Designing an antibody Fv against the uncharacterized FAD-binding protein C1783.01 of Schizosaccharomyces pombe

Target: YGIFAAPILDVRVLTNPGAVKRTYNLCLDISKYPLLEGKDWKIGGSFGIMPPNSDAEVLHLAHLLKIPQHELYVTKVLRTNGGRWPTIWGEDKPRCLYTSLYHIFKWCSDFISKPPTKSLIRLLAEHTLNPVEKSVLLALSDFRQDESYCRICTQSCVTLPDILEAFPSCHPPVDHLISALPQLMPRWYSISNDPSLANKRLEMAFTVQEYHSPNGQSRTGICTGFLEDLALAFLKARHDGSLANKKFTVPMFRGVQQNPFAK

Starting heavy (HC) and light (LC) chains, each numbered sequentially: VH: EVQLVQSGAEVKKPGESLRISCKGSGYSFTDYWMHWVRQAPGQGLEWMGIIYPGDSDTGYNQKFKGRVTISADKSISTAYLQWSSLKASDTAMYYCARLGTDFWKGSYPFDYWGQGTLVTVSS VL: AIQLTQSPSSLSASVGDRVTITCSATSSVRYMHWYLQKPGQSPQLLIYDASNRATGVPDRFSGSGSGTDFTLKISRVEAEDVGVYYCQQYNSYPLTFGQGTKVEIK

Modelled complex:
Amino acid sequence: YGIFAAPILDVRVLTNPGAVKRTYNLCLDISKYPLLEGKDWKIGGSFGIMPPNSDAEVLHLAHLLKIPQHELYVTKVLRTNGGRWPTIWGEDKPRCLYTSLYHIFKWCSDFISKPPTKSLIRLLAEHTLNPVEKSVLLALSDFRQDESYCRICTQSCVTLPDILEAFPSCHPPVDHLISALPQLMPRWYSISNDPSLANKRLEMAFTVQEYHSPNGQSRTGICTGFLEDLALAFLKARHDGSLANKKFTVPMFRGVQQNPFAK
Amino acid sequence: EVQLVQSGAEVKKPGESLRISCKGSGYSFTDYWMHWVRQAPGQGLEWMGIIYPGDSDTGYNQKFKGRVTISADKSISTAYLQWSSLKASDTAMYYCARLGTDFWKGSYPFDYWGQGTLVTVSS
Amino acid sequence: AIQLTQSPSSLSASVGDRVTITCSATSSVRYMHWYLQKPGQSPQLLIYDASNRATGVPDRFSGSGSGTDFTLKISRVEAEDVGVYYCQQYNSYPLTFGQGTKVEIK
Repeated sequence: YGIFAAPILDVRVLTNPGAVKRTYNLCLDISKYPLLEGKDWKIGGSFGIMPPNSDAEVLHLAHLLKIPQHELYVTKVLRTNGGRWPTIWGEDKPRCLYTSLYHIFKWCSDFISKPPTKSLIRLLAEHTLNPVEKSVLLALSDFRQDESYCRICTQSCVTLPDILEAFPSCHPPVDHLISALPQLMPRWYSISNDPSLANKRLEMAFTVQEYHSPNGQSRTGICTGFLEDLALAFLKARHDGSLANKKFTVPMFRGVQQNPFAK
Repeated sequence: EVQLVQSGAEVKKPGESLRISCKGSGYSFTDYWMHWVRQAPGQGLEWMGIIYPGDSDTGYNQKFKGRVTISADKSISTAYLQWSSLKASDTAMYYCARLGTDFWKGSYPFDYWGQGTLVTVSS
Repeated sequence: AIQLTQSPSSLSASVGDRVTITCSATSSVRYMHWYLQKPGQSPQLLIYDASNRATGVPDRFSGSGSGTDFTLKISRVEAEDVGVYYCQQYNSYPLTFGQGTKVEIK
């Protein structure tokens, strides 16, 4: 199944202002979703959302990598190795992509939701000019010991941008960086209504996931942060009377039912 | 047409201060690293240090650390190399050089050089 | 610091000769660049990343090598090729240049 840009029809805030948790209900228009013959949506089923990185995060990463802003949007030819990267949604065959760094960082690369892997940190170390910075990155990437890596990277919620900011002499080749970064993965949500009985409207609820960066800054989960930004923008446009001039969409796809006996 | 235009030749005495300049044009000055390279008379090239004009992040060759200051004024697209107290051994040609960015391949040559500033320090 | 040693230190060639210049590093270098400084001029980029010609550089210039050993070749030297050739590593601070190879056209 392809990714479908589902229009937001309505947003409801399910929690009071100032509540510990922020929970929203989204109503999505799936009337134009391309379903295979004989398949339909079911209550209690699941669907996937493909969360992009925010523009702010993409621009921040480009700044840290010292990529000139105009170069971020230039179309390039990228030859994939097949499998999970660089592909949108799990394409496993080698091909040429005609895309930009902006599109790759926006939609394809997960540099926020997980700490950098040891292999990614090793790549960064190999392209770090300052010997002191390099030695620290080599120690973090040491496959013989996990103690420093777990304490600093995993337990402190360190991201790739956090490392690049701390190690300013690190200038990795972007083509190797893209190959080493994890692919953005879908997030799965439950359908809370029966869209076949509700004029092809899909309802779902989500709660914003929050955590803190190493320097104490509040951060949100990539998908629930994305959904909250859309929800708040929709509510603002509805309040301003500008909904008719704006388009709010969620990139989604139908869940695949697993056959427990197929393997 | 990327250009790096350096300030003119200087004749100084030991102990005097000096600031020489490098003005970049024809490109986004704050988006490229700038290096300083010296060449003593009859000698080869020697790397002195680097600056990122966008945030003034600087680095020095240890040989020159504490002896020179590298800075930039991004409002006028100009990088600077400064001594507080010159020595006779500072007599050299000084070049600014822009770091070329093939960020896809991670290749960073000095793709454009200033014309050089000759600094002569003698009594 | 990574030291770069060029060989030869100087040479004299006739127009049409093949010229070979080597650069040896004291440790492995990922990014090696070559510059030409013509008499009375600032250096200019010739070859970057061991083997790529800079814009406007004639195809008689070629570079090769990896690890610690790098080579610059001029297949048929011309009178305008006089000057001092420098290799330069961009692998670790401090950035370093070779001592230079002076090429004269006899």

The structures and binding effects described here, however plausible, are computed rather than measured.

1. HC D102, in CDR-H3, has no lasting contact with the target. Is binding tighter or looser after HC D102E? Neither, really, by prediction, so the starting design remains the baseline. The longer side chain forms a salt bridge with target K76 but also approaches the negative charge of target E71, and the attraction and repulsion may cancel.

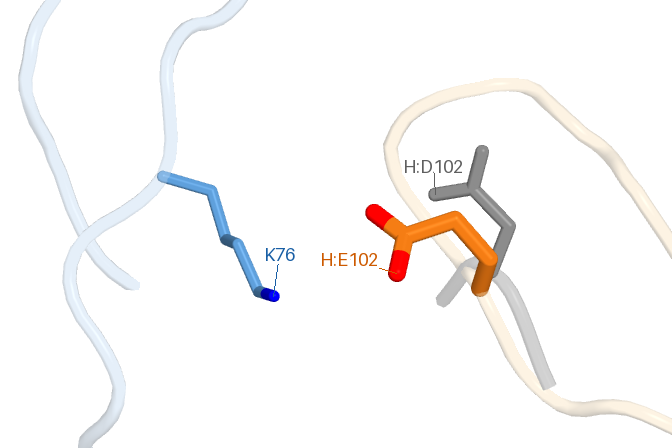
HC D102E beside target K76, with the old side chain gray, the new one orange and the target blue. The close-ups each come from a single predicted structure, whose polar contacts are dashed; the discussion ignores those that don't recur across predictions.

2. HC F103 rests against target I67, P68, E71, L101 and V174, while HC Y108 and LC N91 have no regular partners. What is the expected effect of HC F103Y, HC Y108W and LC N91S together? They probably diminish binding, and the baseline stays. HC Y103 adds hydrogen bonds to target E71, K76 and V174, HC W108 meets target H171, and LC S91 only grazes the surface. However, the binder shifts, separating HC D31 from target P68 and HC W33 from target K66. Those losses may outweigh the gains, though no single swap can be blamed.

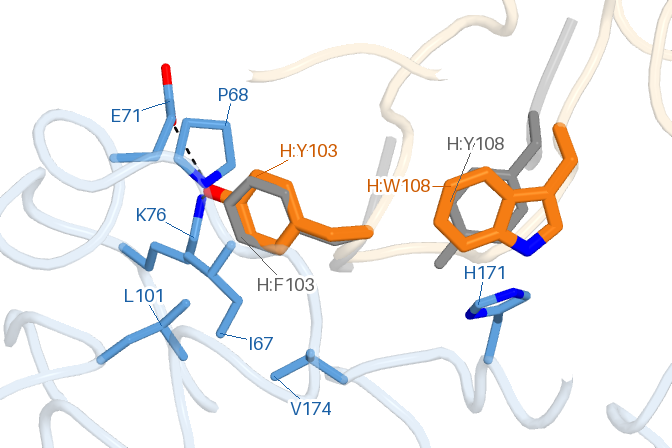
HC F103Y and HC Y108W among target residues including E71, K76, H171 and V174.

3. HC Y52, in CDR-H2, lies against target K66, HC F103 covers the patch around target P68 and L101, and LC R30 has no stable contact. Does combining HC Y52W, HC F103V and LC R30T make the binder less effective? No, it is predicted to be far more effective, and this variant becomes the baseline. HC W52 still lies against target K66, HC V103 touches target L101, V174 and D175, and HC D31 gains a hydrogen bond to target H70. LC T30 stays unengaged. Tryptophan may cover the lysine's hydrocarbon stem better, or valine may suit its patch better, but the variant cannot separate these ideas.

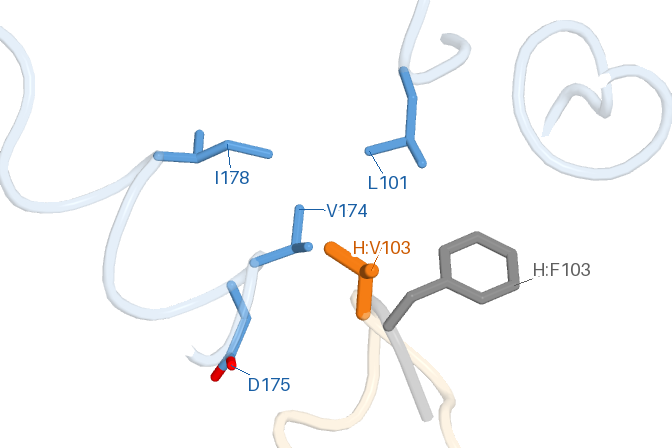
HC F103V with target L101, V174, D175 and I178.

4. HC W52 now contacts target K66, and HC V103 contacts target L101, V174 and D175. HC W52Y with HC V103F: keep or toss? Toss, since predicted binding worsens greatly. The restored residues resume their original contacts and HC D31 lets go of target H70, while new hydrogen bonds to target H70 and H176 from other residues fail to compensate. Because LC T30 is still present, the previous gain appears to come from one or both HC swaps.

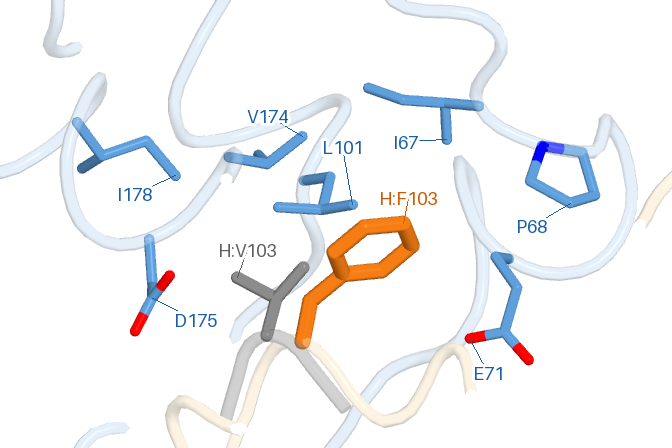
HC V103F near target I67, P68, E71, L101 and V174.

5. HC V103Y alone replaces the valine beside target L101, V174 and D175. Is it fair to claim that this variant binds better than the baseline? No, it is computed to be about equal, and valine stays. Tyrosine touches the same residues that phenylalanine does and adds a hydrogen bond to the backbone of target K66. An aromatic ring evidently fits, so size alone cannot explain the earlier results. The hydroxyl may help a ring settle at this partly polar site.

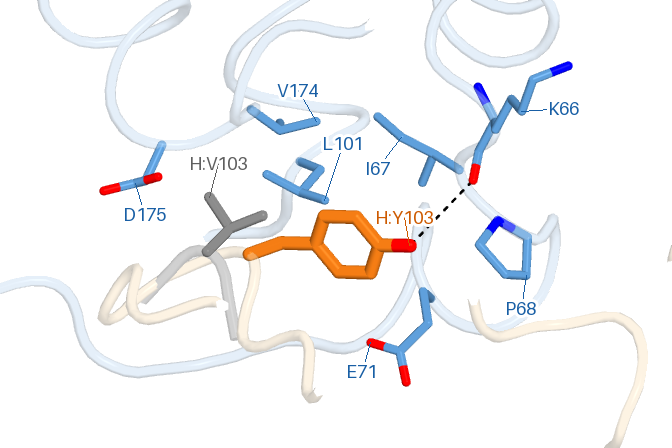
HC V103Y with target K66, P68, E71, L101 and V174.

6. LC N91, in CDR-L3, makes a backbone hydrogen bond to target H127. Is the LC N91S variant a weaker or stronger partner? Apparently neither, in the prediction, so the baseline holds. Serine only brushes target E126 and H127, and LC Y90 loses its bond to target H127. New packing of HC V103 and W104 against target W85 may make up the difference.

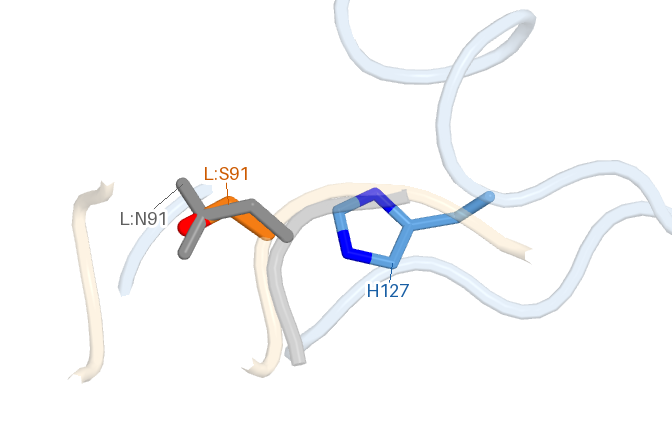
LC N91S next to target H127.

7. HC I50 touches target L129, and HC W104 spreads over target K76, L78, T99, S100, L101 and I104. LC Y93 sits against target H127 and L129, with its backbone bonded to target E126 and K134. Is binding tighter or looser after HC I50Y, HC W104M and LC Y93N? Much looser, as modelled, and none of the swaps is kept. The binder sits differently, with HC Y50 finding no steady partner. HC M104 contacts target K76, L101, V174 and D175, and LC N93 holds only target L129. Disturbed nonpolar packing is a plausible cause, but each swap's share is unknown.

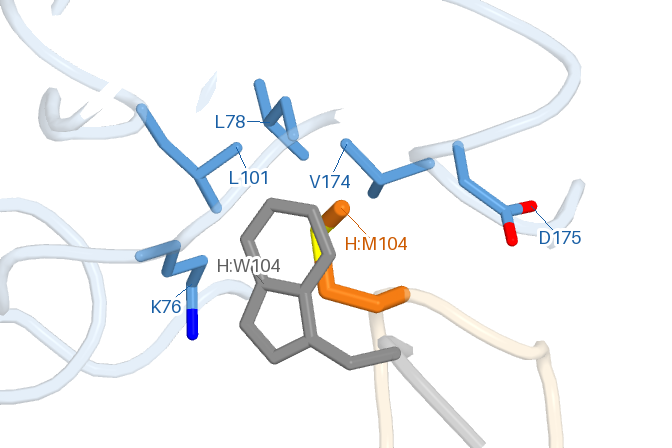
HC W104M with target K76, L78, L101, V174 and D175.

8. LC T30, in CDR-L1, makes no consistent contact. In short, what should LC T30R do to binding? It is expected to enhance binding slightly, and it joins the baseline. The restored arginine now forms a salt bridge with target D175, and it both leans on and hydrogen-bonds to target H176. Its length and positive charge probably let it use an acidic spot beyond threonine's reach.

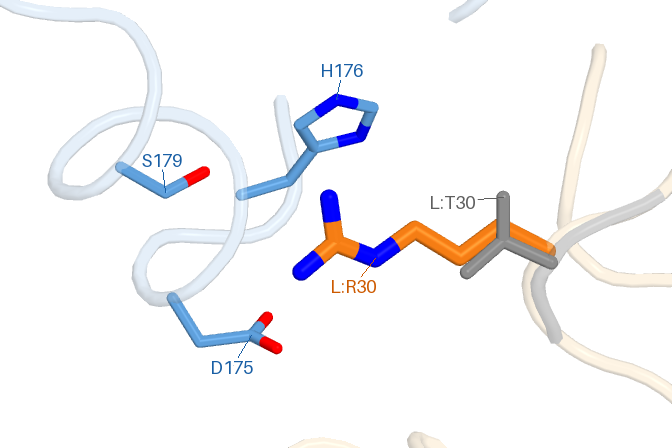
LC T30R with target D175, H176 and S179.

9. HC D31 rests on target P68, and LC Y93 engages target E126, H127, L129 and K134. Do HC D31Y and LC Y93T render the binder less effective? Yes, far less effective by prediction, and both are dropped. The variant cannot be placed reliably on the target, so there are no new contacts to explain the result. As in variant 7, losing LC Y93 accompanies a large decline, but neither variant tests that loss alone.

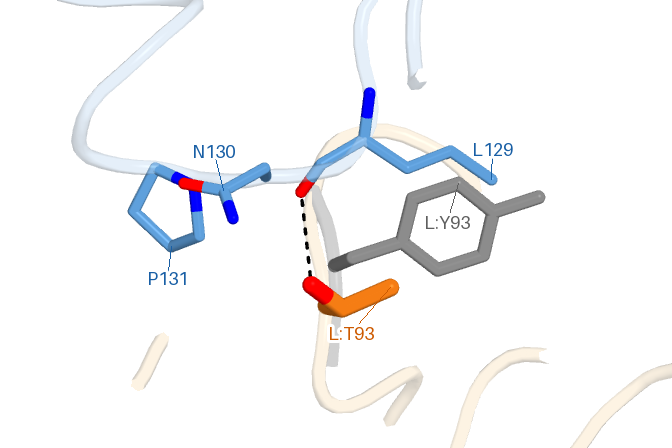
LC Y93T with target L129, N130 and P131.

10. With LC R30 back in the baseline, LC N91 still bonds to target H127 through its backbone. LC N91S in this setting: keep or toss? Either, since predicted binding is essentially unaffected, and asparagine stays. Serine makes the same bond, LC Y90 loses its own bond to target H127, and LC Y93 picks up target T128. A contact made by the backbone probably depends little on which small polar side chain is attached.

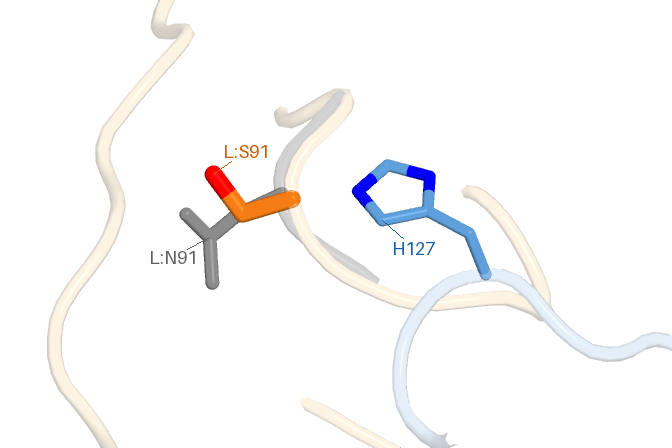
LC N91S and target H127.

11. HC W52 lies against target K66, HC T101 just skims target E71, and HC W104 covers the patch around target K76 and L101. Would you agree that HC W52Y, HC T101R and HC W104L together make a better binder? The prediction disagrees: binding is about equal, and the baseline stands. HC Y52 keeps target K66 and bonds to its backbone, HC R101 meets target P68 and pairs with target E71, and HC L104 retains only target K76 and L101. Gains and losses may balance, and tryptophan at HC 52 appears dispensable in this combination.

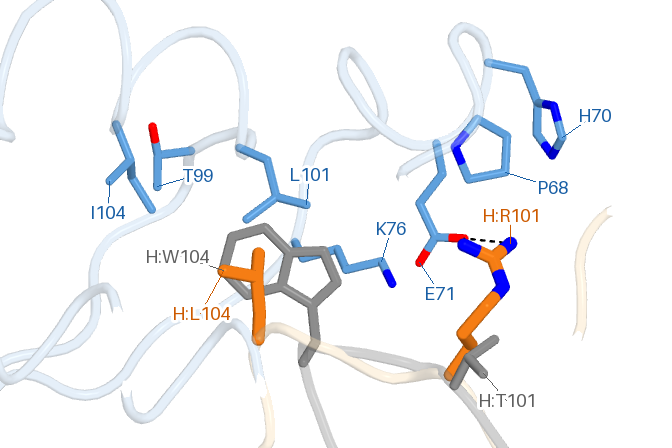
HC W104L and HC T101R with target P68, E71, K76 and L101.

12. HC T101R by itself replaces the CDR-H3 threonine that scarcely reaches target E71. Is this variant a weaker or stronger partner? Slightly stronger, it appears from the prediction, and it becomes the baseline. Arginine lies along target P68 and forms a salt bridge with target E71. The gain probably comes from using both parts of the side chain, the hydrocarbon stem against proline and the charged tip against glutamate.

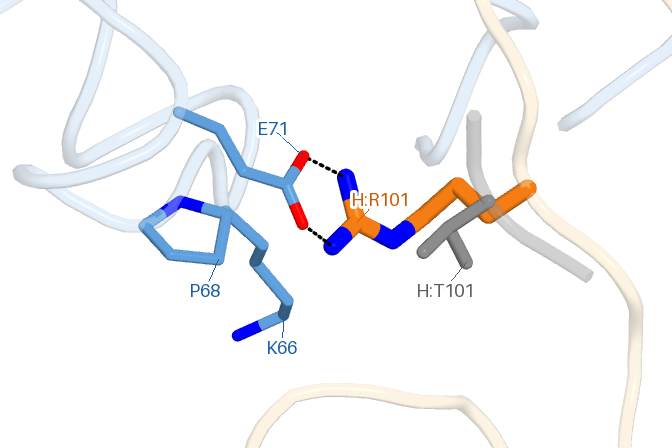
HC T101R with target K66, P68 and E71.

13. HC W104 contacts target K76, T99, S100, L101 and I104. Is binding tighter or looser after HC W104L? Neither, really, as computed, so tryptophan stays. Leucine keeps target K76 and L101 and adds target W85. HC D102 gains a salt bridge with target K76, while HC Y108 loses its hydrogen bonds to target D175. A smaller hydrophobic residue seems sufficient when the loop can find other contacts.

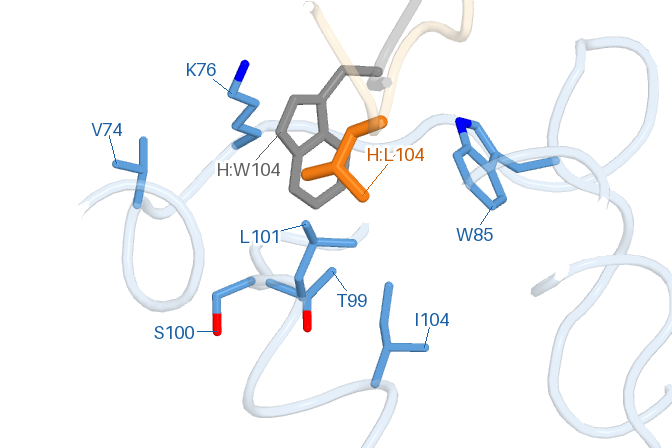
HC W104L with target K76, W85, T99, L101 and I104.

14. In the current baseline, LC R30 touches and hydrogen-bonds to target H176. What effect is expected from LC R30Q? It is expected to diminish binding, so arginine stays. Glutamine keeps the hydrogen bond but not the packing, and HC Y108 loses its bonds to target D175. Since threonine also fares less well here, arginine's reach and charge probably matter, although this baseline shows no salt bridge from LC R30.

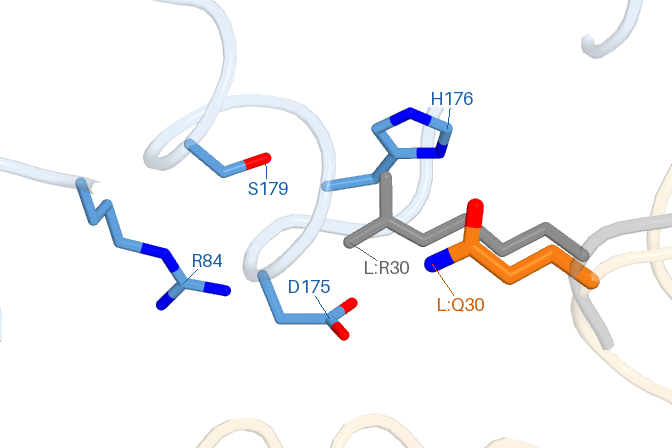
LC R30Q with target R84, D175, H176 and S179.

The best design overall is variant 12, which is predicted to bind far better than the start and has a confidently modelled interface. It carries HC Y52W, HC T101R and HC F103V, with the LC back at its original sequence.

Final design: VH: EVQLVQSGAEVKKPGESLRISCKGSGYSFTDYWMHWVRQAPGQGLEWMGIIWPGDSDTGYNQKFKGRVTISADKSISTAYLQWSSLKASDTAMYYCARLGRDVWKGSYPFDYWGQGTLVTVSS VL: AIQLTQSPSSLSASVGDRVTITCSATSSVRYMHWYLQKPGQSPQLLIYDASNRATGVPDRFSGSGSGTDFTLKISRVEAEDVGVYYCQQYNSYPLTFGQGTKVEIK

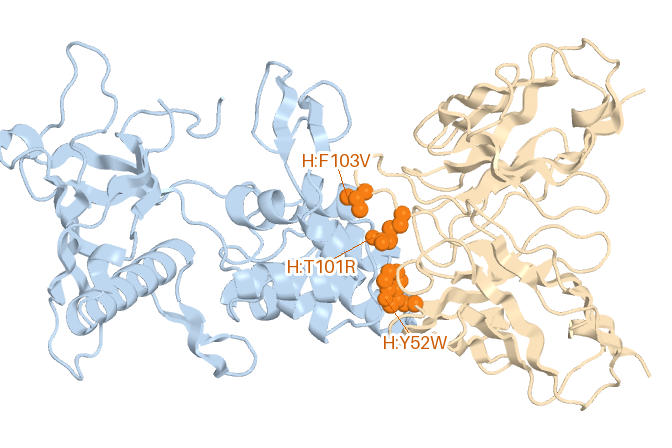
The whole final complex, with the target pale blue, the binder pale orange and the side chains that differ from the start as orange spheres.

The predictions favor a CDR-H3 that combines positive charge with hydrophobic packing: arginine at HC 101 for target P68 and E71, valine or tyrosine at HC 103 near target V174, and tryptophan or leucine at HC 104 against target K76 and L101. Target K66 takes an aromatic ring at HC 52, supported by HC W33 and the acidic HC D55 and D57. The largest predicted gain comes with HC W52 and V103 together. On the LC, arginine is favored at position 30 beside target D175 and H176, while position 91 accepts asparagine or serine.

The predictions argue against pairing HC Y52 with HC F103, and against shorter, neutral side chains at LC 30. They also suggest preserving LC Y93 and HC I50 around target L129, though that evidence comes only from combined swaps. Extra contacts alone promise little when they bring like charges together or cost existing packing.